# Side-chain swaps in a minibinder against a BAH domain

The starting design is a three-helix minibinder of 91 residues, aimed at a BAH domain-containing protein from the flowering plant group Pentapetalae. Every structure and outcome here comes from computation, not from experiment.

Target sequence: MAKPKAPRRTLDSYTVKHINKTIRAGDCVLMRPSDQSKPSYVAKIDRIEADGRGANVKVHVRWYYRPEESIGGRRQFHGSKEVFLSDHFDVQSADTIEGKCTVHTFKSYTKLDAVGNEDFFCRFEYNSSTGAFDPDRVAVYVLQVRDALQP

Starting binder: LSRPEREHEEFVELLRELEAIPEEPEGSLEEILERLEKMLRWVEAIIERGRKALASGRMDPAVARRIIAYHQNLKRELEEVIEMVRRALAQ

The binder's N-terminal loop lies across target Tyr41, Trp63 and Tyr65. Helix 1 passes target Phe84 and Arg123, while helices 2 and 3 cover target Phe133 and the helix from Arg137 to Leu149. Each mutant is compared with the parent, the best design so far.

## The N-terminal loop and the helical faces

Problem: What does R3I/E9D/P25S do to the starting design?

Solution: It is predicted to diminish binding sharply, leaving no reliable placement on the target. The parent's Arg3 lies against target Tyr41, Trp63 and Tyr65 and forms a salt bridge with Glu69, which isoleucine cannot do. Binder Pro25 rests on the target helix, while Glu9 only grazes the target. The blame cannot be divided among the swaps.

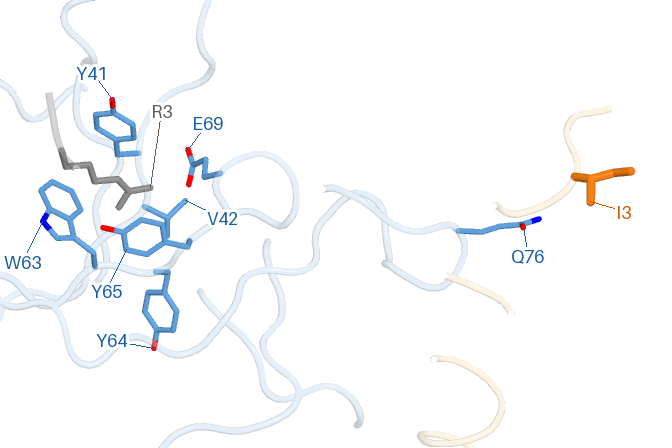
R3I near target Tyr41, Trp63, Tyr65 and Glu69, with the old side chain gray, the new one orange and target residues blue. These views use one predicted model apiece and draw its polar contacts as dashes; the discussion ignores those that don't recur across predictions.

Problem: How does E9W/R16N/H71F fare?

Solution: This mutant comes out far behind in the prediction, with its position uncertain. In the parent, Arg16 touches target Phe77 and His71 touches target Phe133. Shortening the former or adding bulk at binder positions 9 and 71 could each disturb the fit.

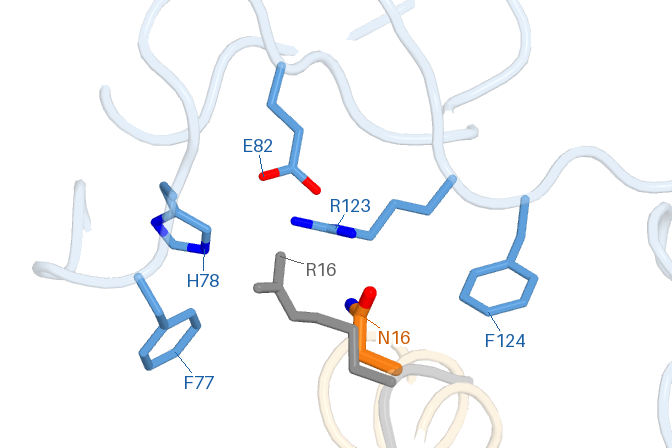
R16N near target Phe77 and Arg123.

Problem: What about three leucines, V43L/I46L/R66L?

Solution: Together they are predicted to diminish binding greatly, and no dependable complex emerges. Leucine cannot supply the hydrogen bond from binder Arg66 to the backbone of target Ser128. The other swaps reshape helix 2 beside target Val138 and Phe133, and may also matter.

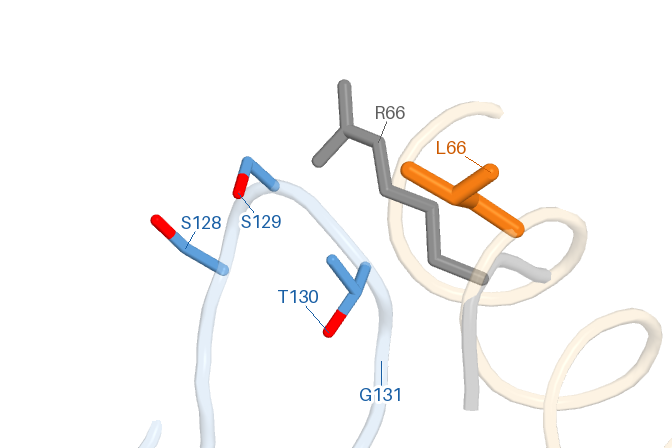
R66L near target Ser128 and Ser129.

## The end of helix 1

Problem: What follows from E23Q, in the loop after helix 1?

Solution: The mutant comes out behind in the prediction. Glutamate and glutamine both only brush target Arg137, Tyr141 and Gln144, but binder Leu18 loses its backbone hydrogen bond to Arg137, and helix 3 loses some packing. A negative charge near that arginine may help even without close contact.

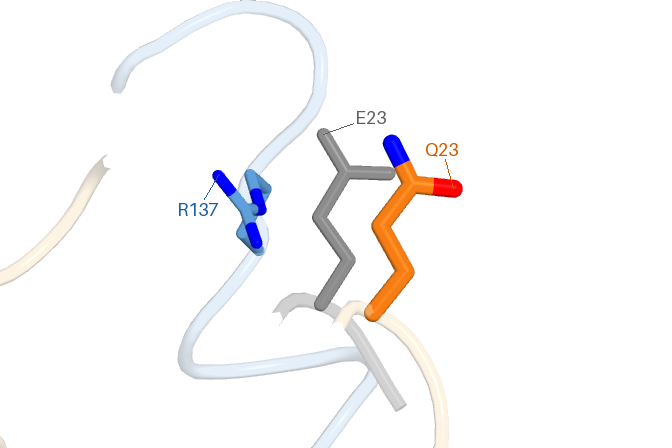
E23Q near target Arg137.

Problem: And the charge reversal E19R?

Solution: It is predicted to diminish binding substantially. Binder Glu19 forms a salt bridge with target Arg123. Arginine pairs with target Glu82 instead, but brings its positive charge close to Arg123, a likely penalty. Binder Arg66 also loses its hydrogen bond to target Ser128.

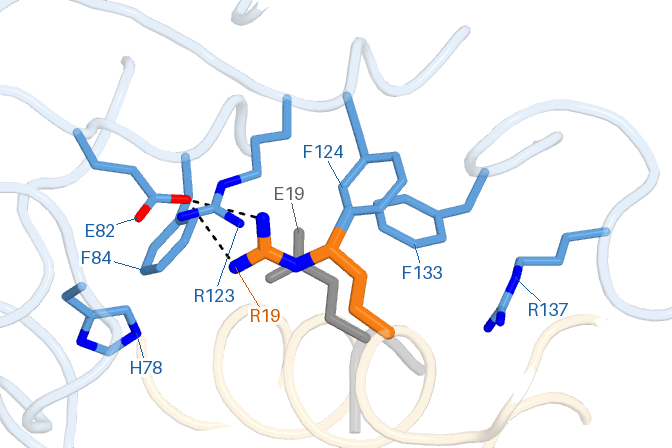
E19R among target Glu82, Arg123 and Phe124.

## The N-terminal segment and helix 3

Problem: How does H8R/M59E/I67E compare with the parent?

Solution: It falls far behind in the prediction. The parent's His8 nestles among target Tyr65, Ser70, Phe84 and Ser86, Met59 touches target Asp87, and Ile67 touches target Gly131. None of the charged replacements keeps a stable contact. Glutamate near Asp87 could be repelled, though that swap is not tested alone.

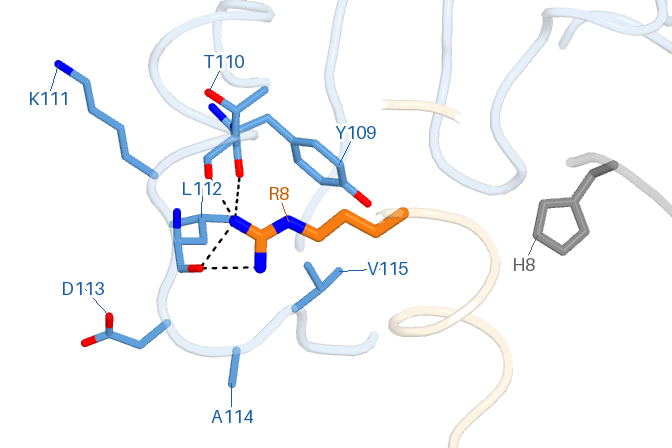
H8R with target residues Tyr109 to Val115.

Problem: What is the effect of L1W/R6V/V12M?

Solution: The combination is predicted to boost binding and becomes the parent. Binder Trp1 keeps only Gln92 and Thr96 from leucine's wider set of target partners. Binder Val6 grazes target Tyr65, Met12 meets target Phe84 as valine did, and Phe11 gains packing against target Leu85. These contacts do not clearly explain the gain or single out one swap.

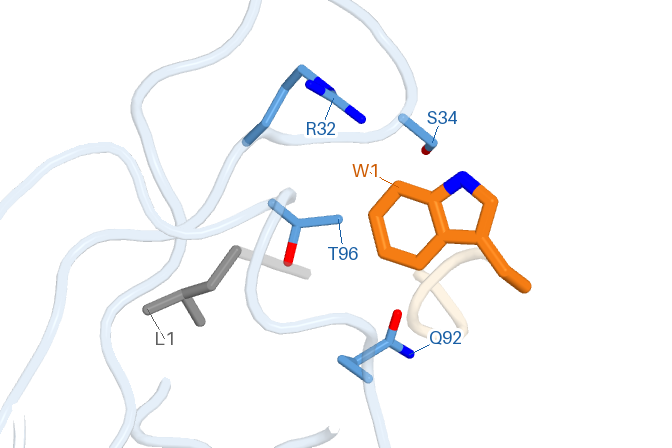
L1W near target Arg32, Ser34, Gln92 and Thr96.

Problem: What happens with I67S, in helix 3?

Solution: Serine comes out ahead in the prediction and is carried forward with the previous three swaps. Binder Ile67 touches target Tyr126 and Gly131, whereas serine touches only Tyr126. Binder Arg3 also picks up target His88. A small, neutral side chain may let the helix settle more comfortably.

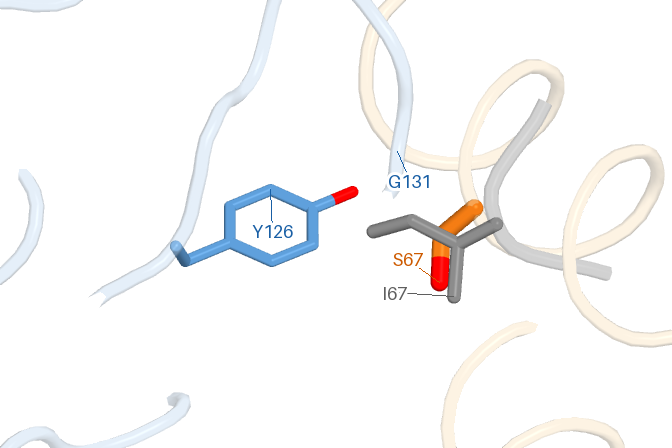
I67S beside target Tyr126 and Gly131.

## The edges and middle of the interface

Problem: Where does E24W/P25R/I32Y leave the design?

Solution: It lands far behind in the prediction, without a trustworthy binding position. The parent's Pro25 fits against target Tyr141, Gln144 and Val145, with Glu24 at the margin and Ile32 also on Val145. Three larger side chains may crowd this surface, and losing proline may loosen the loop.

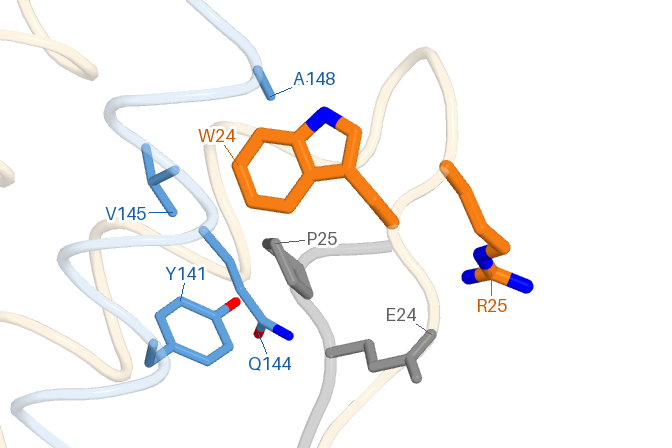
E24W and P25R near target Tyr141, Gln144 and Val145.

Problem: How does H8Y perform?

Solution: Tyrosine is predicted to diminish binding markedly. In this parent, His8 touches target Tyr65 and His88 and hydrogen-bonds to Asp87. Tyrosine keeps Tyr65 but bonds to the backbone of target Leu85 and Ser86, while binder Glu9 loses its hold on target Ser70 and Ile71. The longer ring seems to rearrange its neighborhood unfavorably.

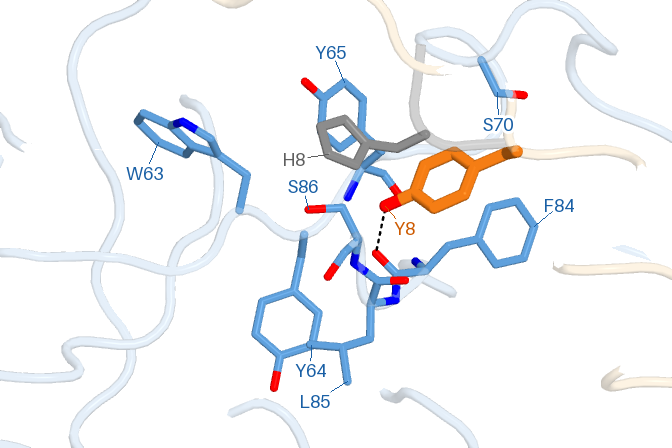
H8Y near target Tyr65, Ser70, Leu85 and Ser86.

Problem: What does F11I do in helix 1?

Solution: The prediction puts it far behind. Binder Phe11 spans target Leu85, Ser86, Asp87 and Phe133, while isoleucine holds no lasting contact. Being hydrophobic is apparently not enough without the ring's reach and flat face.

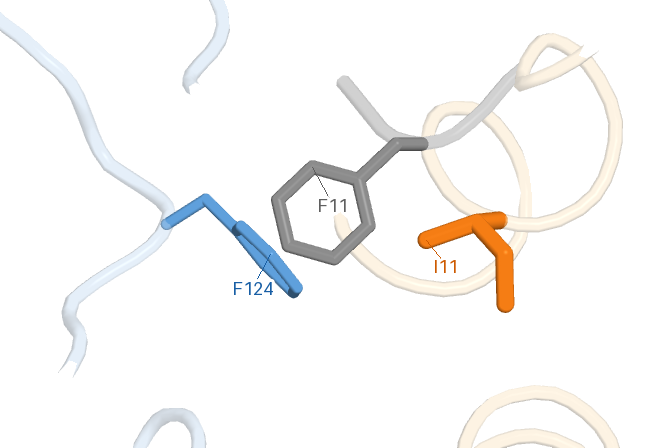
F11I with target Phe124.

Problem: What comes of E80V, late in helix 3?

Solution: This single swap is predicted to diminish binding severely, and the binder's placement becomes uncertain. Binder Glu80 forms a salt bridge with target Arg146. Valine cannot replace it and is also less suited to a helix, so both effects may contribute.

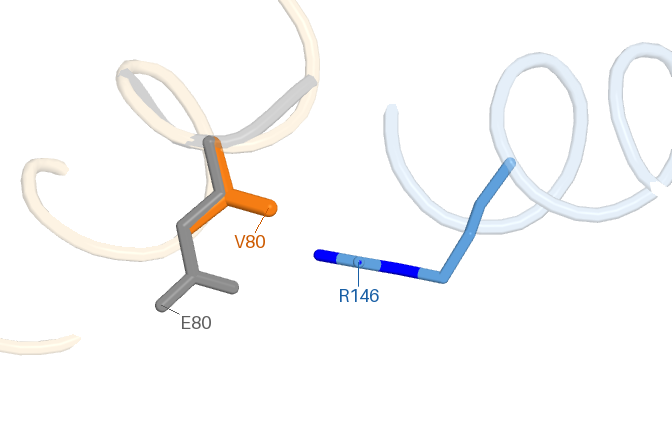
E80V near target Arg146.

## Helix 1 and its neighbors

Problem: How does F11R/V63I/V81I turn out?

Solution: It trails far behind in the prediction, with no convincing complex. Losing the ring of binder Phe11 is a plausible cause, given F11I. However, the isoleucines also add bulk where the parent's Val63 meets target Ser128 and its Val81 meets target Val142, Val145 and Arg146.

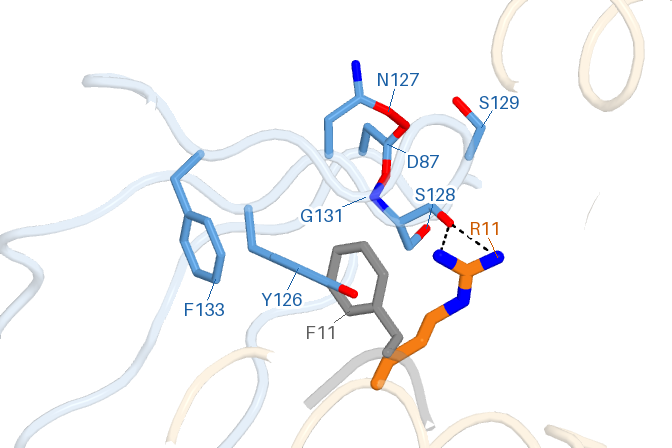
F11R near target Asp87, Tyr126 and Phe133.

Problem: What does E19L bring?

Solution: Leucine is predicted to diminish binding considerably. Like this parent's Glu19, it touches target Phe124, but binder Phe11 and Leu15 both slip off target Leu85, even as binder Glu23 gains a salt bridge with target Arg137. Taken with E19R, this suggests that an acid suits the region near target Arg123, although this parent shows no salt bridge there.

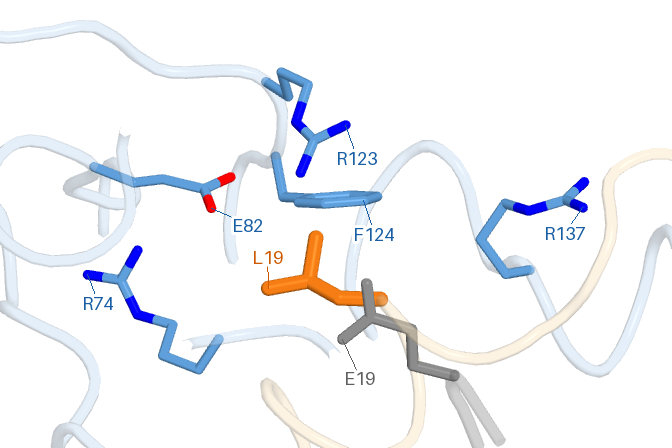
E19L near target Arg123, Phe124 and Arg137.

Problem: What is the result of H8T/I21Q/R66S?

Solution: The mutant comes out far behind in the prediction and finds no reliable position. Shorter side chains probably cannot keep the hydrogen bonds from binder His8 to target Asp87 and from binder Arg66 to target Ser128. Binder Ile21 bonds to target Arg137 through its backbone, so that swap is harder to interpret.

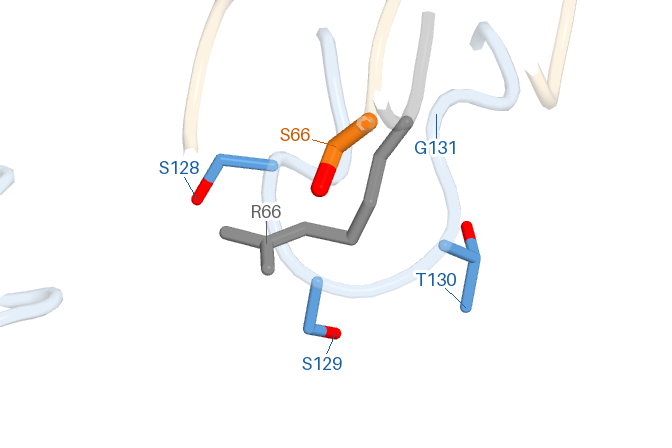
R66S near target Ser128 and Ser129.

Problem: How about P4Y/L15V/H71S?

Solution: These swaps are predicted to diminish binding heavily, leaving the arrangement of the complex in doubt. The parent's Pro4 rests on target Asp90, Leu15 on target Leu85 and Phe124, and His71 on target Phe133. Tyrosine could crowd the first site, and the smaller residues could leave gaps at the others.

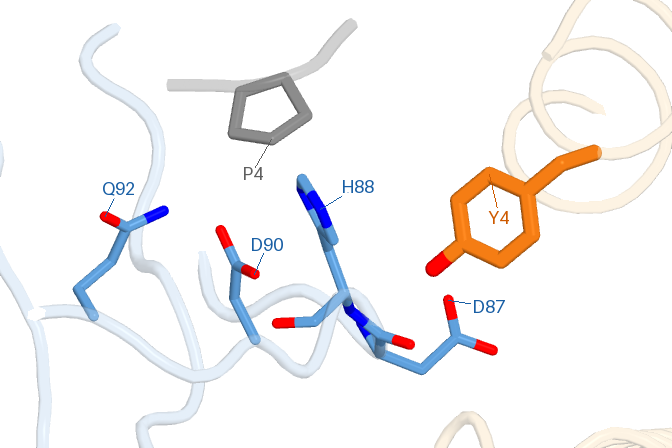
P4Y near target Asp87, His88 and Asp90.

## The whole interface

The best design carries L1W/R6V/V12M/I67S. It comes out far ahead of the start in the prediction, with a confidently modelled interface.

Final binder: WSRPEVEHEEFMELLRELEAIPEEPEGSLEEILERLEKMLRWVEAIIERGRKALASGRMDPAVARRSIAYHQNLKRELEEVIEMVRRALAQ

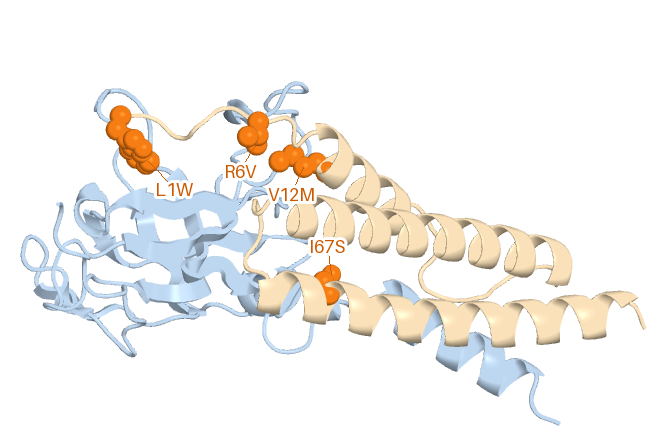
The final complex, with the target pale blue, the binder pale orange and side chains that differ from the start as orange spheres.

The predictions favor an extended hydrophobic contact with well-placed polar partners. Single swaps give the clearest guidance: phenylalanine at binder position 11 against target Leu85 and Phe133, histidine at 8 beside target Asp87, and a small serine at 67 against target Tyr126. They also favor glutamate at binder position 80 for target Arg146, and at 19 and 23 near target Phe124 and Arg137.

Other features are supported only by contacts or grouped swaps. Binder Trp1 now covers a broad patch including target Met31, Tyr41 and Trp63, Arg3 pairs with target Glu69, and Arg66 bonds to target Ser128. Binder Pro25, Met39, Trp42, Leu74, Leu78 and Val81 supply nonpolar packing along the target helix.

The changes to avoid, by these predictions, are removing or reversing those three acidic charges, giving up the ring at binder position 11, and enlarging the one at position 8.